Antibody variants against an SMI1/KNR4 family protein

The site on this bacterial SMI1/KNR4 family protein posed a problem of mixed chemistry. Its helices and loops placed acidic side chains among arginines, aromatic rings and aliphatic groups. Covering nonpolar surface is generally favorable, but stripping water from a neighboring charge is costly unless the binder supplies a polar partner.

Target sequence: MRMNDLIQRVVRACPDRRNPDCASAAEVMRRLGVAPHCDMWMFYMAINGALPSVSGRLELLRIVGPGIPKIPDQAEYVWDRYELPANFLPLSSDEGEGMYLYDMSTEEVHDYCLARHDQFVTGQEQPRWERFHGFMMWYLGEASGT

Starting antibody Fv: VH: QVQLQESGPGLVKPSETLSLTCTVSGFSVSDDFWHWVRQAPGKGLEWLGVIDPTGSTYYNTPFTSRLTISVDTSKNQFSLKLSSVTAADTAVYYCARKVGPDGAHWGQGTLVTVSS VL: EIVLTQSPDFQSVTPKEKVTITCRASQSIFLNLHWYQQKPDQSPKLLIKHAFFQASGIPSRFSGSGSGTDFTLTINSLEAEDAATYYCQQSLSYPYTFGQGTKLEIK

The two are predicted to dock like this:
Amino acid sequence: MRMNDLIQRVVRACPDRRNPDCASAAEVMRRLGVAPHCDMWMFYMAINGALPSVSGRLELLRIVGPGIPKIPDQAEYVWDRYELPANFLPLSSDEGEGMYLYDMSTEEVHDYCLARHDQFVTGQEQPRWERFHGFMMWYLGEASGT
Amino acid sequence: QVQLQESGPGLVKPSETLSLTCTVSGFSVSDDFWHWVRQAPGKGLEWLGVIDPTGSTYYNTPFTSRLTISVDTSKNQFSLKLSSVTAADTAVYYCARKVGPDGAHWGQGTLVTVSS
Amino acid sequence: EIVLTQSPDFQSVTPKEKVTITCRASQSIFLNLHWYQQKPDQSPKLLIKHAFFQASGIPSRFSGSGSGTDFTLTINSLEAEDAATYYCQQSLSYPYTFGQGTKLEIK
């Protein structure tokens, strides 16, 4: 499934989660360093996160709007709280000291937890999803946990 | 308020072990990243190492064989031991909570002189 | 290990002037650069985190810019109290490293 097809499925299922302000989302992602036209960028240009809870999965953060926490606010917080490099962006809140982290430098997604922090920062922990697209396929229940 | 205070001997003989303790107040020592940084007189800052909330440690390359950072949760302290010291280890030693993205919590520093 | 090289090593400056200090990394560190101020006999004080975010309580005359390998700390309208040594520091990977320092003095 291509990223555009995935986005259209989300819009059909959750039309109230469409991004109301593409210009602000583009500016936020530019300041954070998200590459234009990558899968993560394409998704958040169209969808403002906060998708309905999938059983057992953490809720995705919004990129723009008045609600908190949003990705930029949570990013500054987790960089401080967990001493993470700024190329990692949280896609979710830190529930039980765990969260989904997007690596802007590789486009990989990690199922991070503090208990494995040493493996994460030394490069020993493998990403759970090789690309943002694969993470979203998993998150939406379209693929098994890879 | 989080506060950090270094303590330990100000004078250490060559070849012996330098031992410092940082007392943490206002926060649990088991819940964060704790760093040691030093500064030789008239010189720049040198990062020594860190202990993370899981108890894992990371040391700067020149110190991997001589440095030990540990935590004592019962006293809410973390400590530094640097073995086989020489005059080159004379410096002000700082303990810190989170270096880099939030380096707002540093101790006042303590001078340790290595001399016979 | 990531080497940070500051420029200049030393600068004598006049109050109210604009001052720039640069930091160059030996490899890309993205936004993982922080600026500290240290006055004599004091602990380092964080000024700027992640290249351009001001730390809490820092005067607006301090700003940071840059990404990748080339970073700048700017002091707009220098004050006498800004006489200090300034350090950049990277947090991309262990070991964390500091630049060699830039000492600012008031003319």

All structures and binding outcomes described here came from computational prediction, not measurement. Residues were numbered sequentially along each chain, not by an antibody scheme. Each design was compared with the template, meaning the best design up to that point.

The first design changed V to R at heavy-chain position 50, in CDR-H2, where valine had only grazed target E83. When modeled, the edit appeared to enhance binding, and this design became the template. The arginine formed a salt bridge with target D118, which probably outweighed the approach of heavy-chain D52 to the same acid and the loss of packing by heavy-chain T54 and S56 on target A115 and D118, respectively.

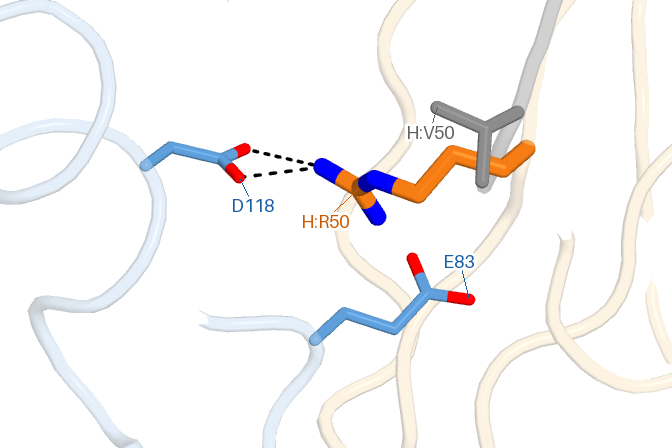
V to R at heavy-chain position 50, with the old side chain in gray, the new one in orange, and target E83 and D118 in blue. These views use one predicted model apiece and draw its polar contacts as dashes; the text goes by what most predictions agree on, which may be fewer bonds.

The next design combined F to N at heavy-chain position 33, in CDR-H1, with F to S at light-chain position 30, in CDR-L1. The heavy-chain ring had rested against target Y82, E83, L114 and H117, and the light-chain ring against target S105. Once both edits were introduced, the predicted interaction weakened sharply. No reliable pose emerged, and although lost aromatic packing was a plausible cause, this design did not separate the edits.

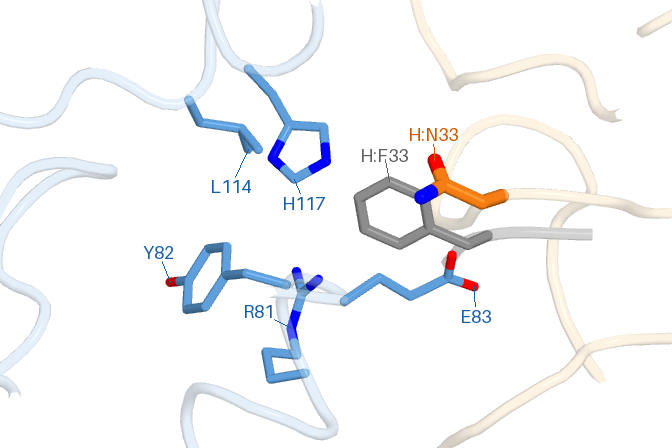
F to N at heavy-chain position 33, with target R81, Y82, E83, L114 and H117.

D to S at heavy-chain position 102 replaced a CDR-H3 aspartate that had no consistent target contact in the template. The computed verdict was neutral, and the edit was not kept. The serine hydrogen-bonded to target D80, and light-chain F30 gained packing against target A86 and M104. The new bond may have done little more than replace one to water.

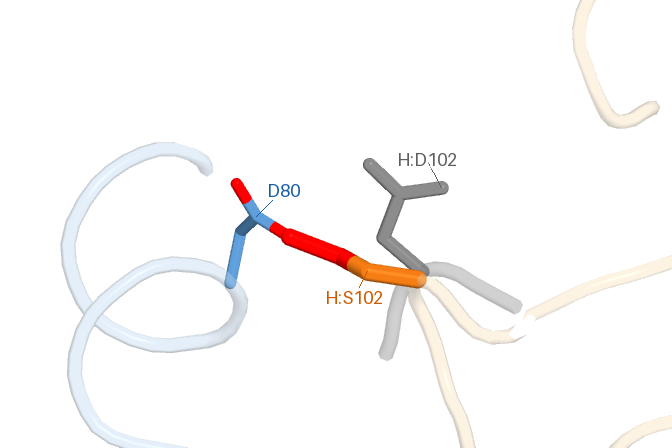
D to S at heavy-chain position 102, with target D80.

Y to H at light-chain position 94 altered a CDR-L3 residue that had lain against target V121. Predicted binding worsened, so the tyrosine stayed. Histidine made no lasting contact, and heavy-chain R50 moved its salt bridge from target D118 to E83. Heavy-chain Y58 gained a hydrogen bond to target D118 and light-chain L31 met target L32, but these apparently failed to make up for the lost contacts.

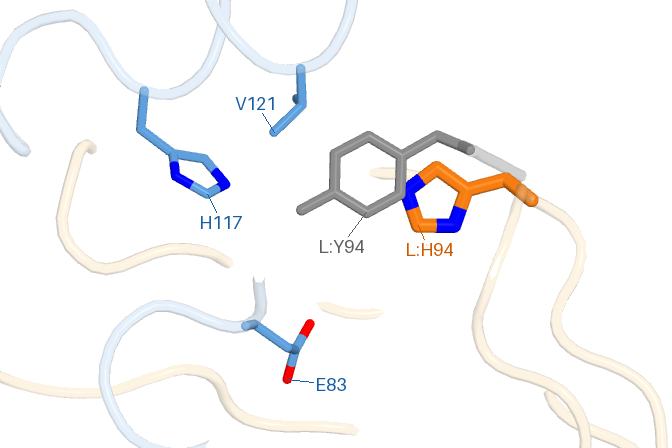
Y to H at light-chain position 94, with target E83, H117 and V121.

Also in CDR-L3, Y to F at light-chain position 96 removed the hydroxyl from a residue that had brushed target E83. As modeled, the edit appeared to leave binding essentially unaffected, and the template stood. Phenylalanine made the same marginal contact, suggesting that the hydroxyl contributed little in this setting.

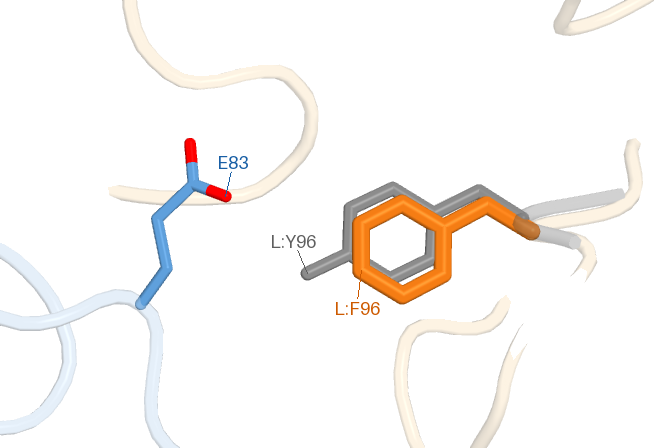
Y to F at light-chain position 96, with target E83.

P to I at heavy-chain position 101 replaced a CDR-H3 proline that had not engaged the target steadily. With isoleucine in place, the predicted interaction persisted largely unaltered, and proline was retained. The new side chain lay against target D80 and E83, charged residues that perhaps offered little reward to a hydrocarbon group.

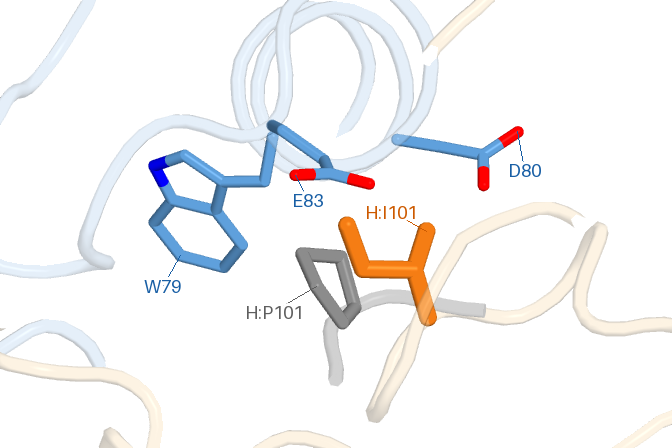
P to I at heavy-chain position 101, with target W79, D80 and E83.

Another design paired F to G at heavy-chain position 33 with L to F at light-chain position 31, in CDR-L1. The original phenylalanine had contacted target Y82, E83, L114 and H117, while the leucine had skirted target R31, L32 and A86. The predicted verdict was a large loss, and neither edit was kept. The complex could not be placed with confidence. Removing the heavy-chain ring probably left a gap, though added light-chain bulk could also have contributed.

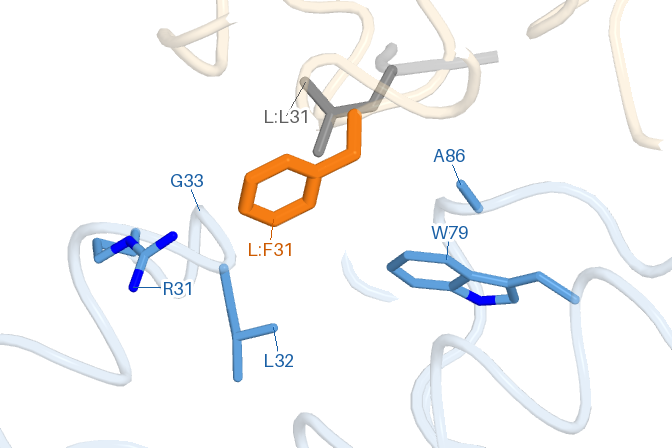
L to F at light-chain position 31, with target R31, L32, G33, W79 and A86.

F to W at light-chain position 53 enlarged a CDR-L2 ring that had made glancing contact with target R31, E76 and W79. Computed binding held at about the same level, leaving the template unchanged. Tryptophan only brushed target E76, so its extra surface apparently went unused.

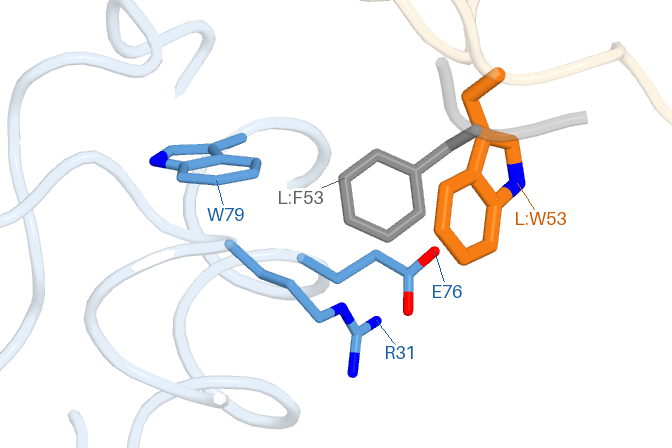
F to W at light-chain position 53, with target R31, E76 and W79.

F to H at heavy-chain position 33 was then combined with F to I at light-chain position 30. These edits replaced, respectively, the ring against target Y82, E83, L114 and H117 and the ring against target S105. The modeled pair appeared to impair binding severely and was dropped. No dependable pose was obtained. Histidine, though aromatic, may have been too small or polar, but its effect was confounded with that of the isoleucine.

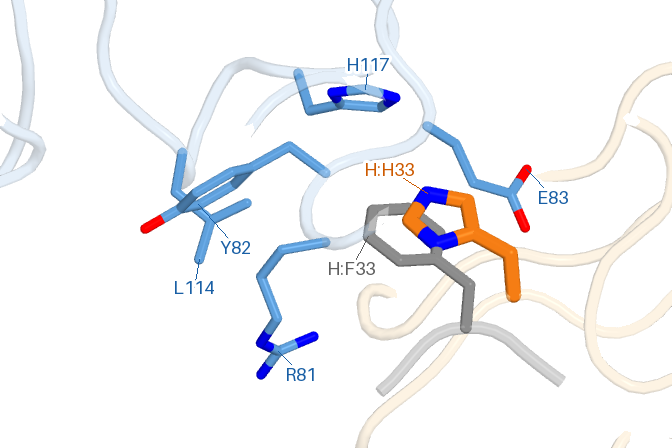
F to H at heavy-chain position 33, with target R81, Y82, E83, L114 and H117.

F to Q at heavy-chain position 33 was made alone, again replacing the ring that met target Y82, E83, L114 and H117. Once glutamine was introduced, the predicted interaction weakened greatly, and phenylalanine was retained. The pose was again uncertain, so an edit here sufficed for a large loss. A need for a large nonpolar ring would fit this result and those of the designs carrying asparagine, glycine or histidine, although their accompanying light-chain edits remained unresolved.

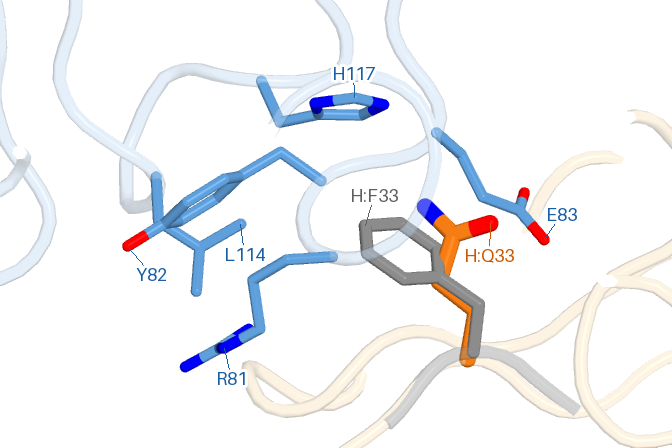
F to Q at heavy-chain position 33, overlaid on the template pose with target R81, Y82, E83, L114 and H117.

The following design joined K to L at heavy-chain position 98, in CDR-H3, with L to Y at light-chain position 92, in CDR-L3. The lysine had lightly contacted target E83, and the original leucine had grazed target P85 and N87. The computed verdict was a gain, and both edits entered the template. Heavy-chain L98 had no steady partner on the target, and light-chain Y92 still only grazed the same loop. Elsewhere, heavy-chain P101 met target R81, light-chain H50 hydrogen-bonded to target D80, and light-chain F53 lay against target W79. The benefit may therefore have been indirect, and neither edit could be credited alone.

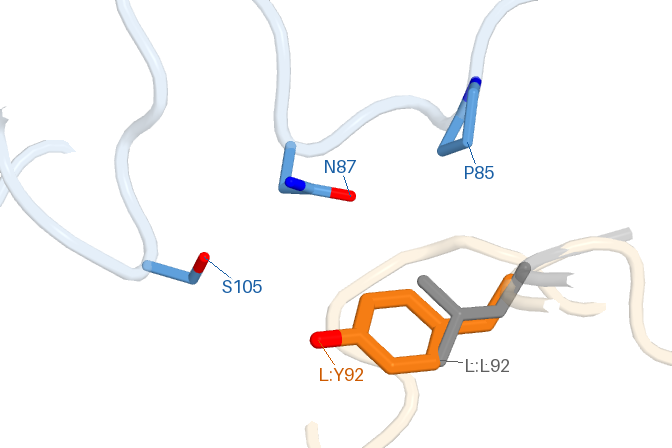
L to Y at light-chain position 92, with target P85, N87 and S105.

K to N at light-chain position 49 replaced a framework lysine that had packed against target E76 and D80 and formed salt bridges with them. Predicted binding worsened drastically, and the lysine stayed. The variant gave no trustworthy pose. A short, neutral amide presumably could not match the reach and charge of lysine at this acidic patch.

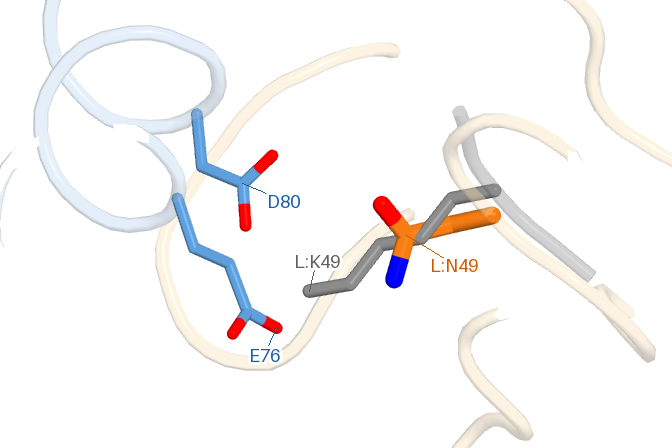
K to N at light-chain position 49, overlaid on the template pose with target E76 and D80.

D to E at heavy-chain position 31 lengthened a CDR-H1 acid that had been in faint contact with target R81. In the model, binding appeared about the same, and the edit was not adopted. Glutamate's contact was equally faint, suggesting that extra length was not enough to establish a salt bridge.

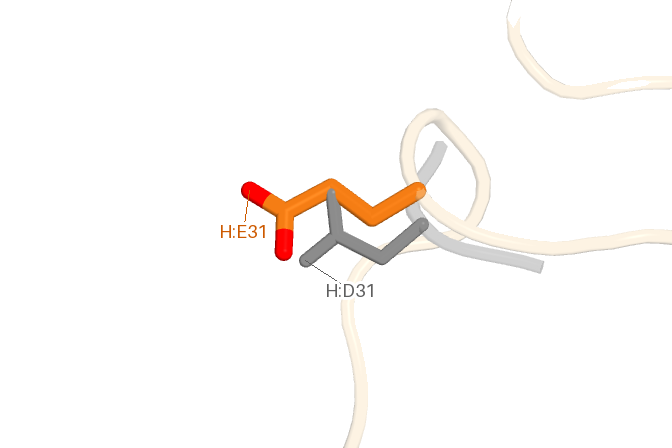
D to E at heavy-chain position 31, with no target residue near enough to be drawn.

T to S at heavy-chain position 57 removed a methyl group from a CDR-H2 residue at the fringe of target D118. After this edit, the predicted interaction persisted with little change, and the template stood. Serine remained just as peripheral, which probably explained the tolerance, while light-chain L31 gained packing against target L32.

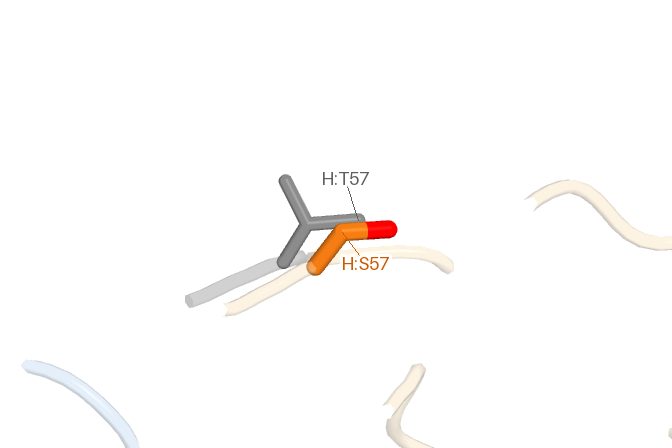
T to S at heavy-chain position 57, with no target residue near enough to be drawn.

N to S at light-chain position 32 shortened a CDR-L1 residue that had pressed against target P85 and A86 and hydrogen-bonded to the A86 backbone. The predicted verdict was a gain, and the edit was carried forward. Serine kept the backbone bond without the packing. Light-chain F30 reached target M104, and light-chain L31 took over from light-chain F53 against target W79. The smaller residue may have let its loop settle more favorably.

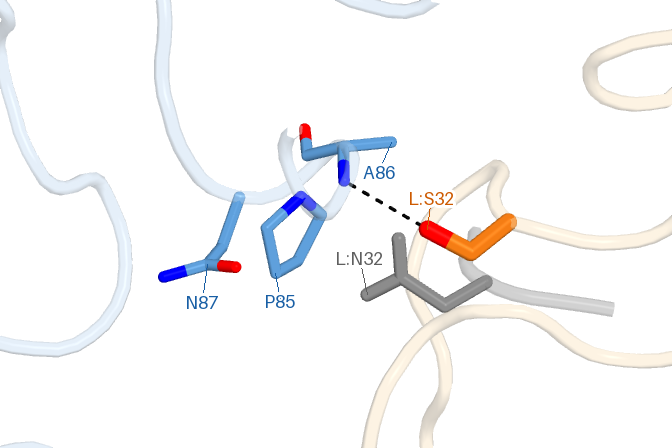
N to S at light-chain position 32, with target P85, A86 and N87.

H to N at heavy-chain position 35 replaced a CDR-H1 histidine that had both packed against and hydrogen-bonded to target E83. Modeled binding worsened, and histidine was kept. Asparagine scarcely reached the acid, and heavy-chain Y58 lost its packing on target T122. Light-chain Y96 gained a hydrogen bond to target E83, apparently an inadequate substitute.

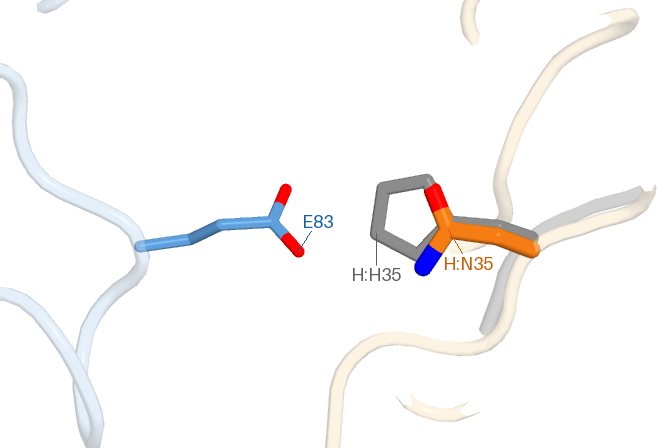
H to N at heavy-chain position 35, with target E83.

The best design overall carried V to R at heavy-chain position 50, K to L at heavy-chain position 98, N to S at light-chain position 32 and L to Y at light-chain position 92. It ranked far above the start in predicted binding, and its interface was modeled with confidence.

Final antibody Fv: VH: QVQLQESGPGLVKPSETLSLTCTVSGFSVSDDFWHWVRQAPGKGLEWLGRIDPTGSTYYNTPFTSRLTISVDTSKNQFSLKLSSVTAADTAVYYCARLVGPDGAHWGQGTLVTVSS VL: EIVLTQSPDFQSVTPKEKVTITCRASQSIFLSLHWYQQKPDQSPKLLIKHAFFQASGIPSRFSGSGSGTDFTLTINSLEAEDAATYYCQQSYSYPYTFGQGTKLEIK

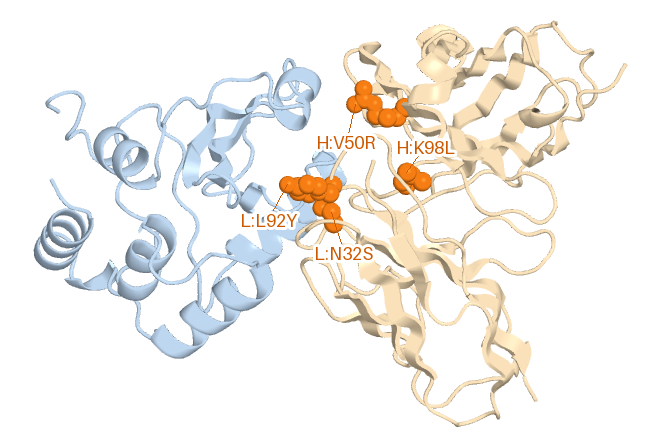
The whole final complex, with the target in pale blue, the antibody in pale orange, and side chains that differ from the start as orange spheres.

Taken together, the predictions favored a binder that met the target's acids with well-placed basic or hydrogen-bonding side chains: heavy-chain R50 for target D118, light-chain K49 for target E76 and D80, and heavy-chain H35 for target E83. They also favored large aromatic rings, with heavy-chain F33 against target Y82, E83, L114 and H117, and light-chain Y94 against target V121. A small hydrogen-bonding residue at light-chain position 32 suited the backbone of target A86, while heavy-chain L98 and light-chain Y92 were supported only as a pair. The predictions disfavored smaller or more polar replacements at heavy-chain position 33, histidine at light-chain position 94, and asparagine in place of light-chain K49 or heavy-chain H35. Conservative edits at marginal contacts offered little predicted benefit.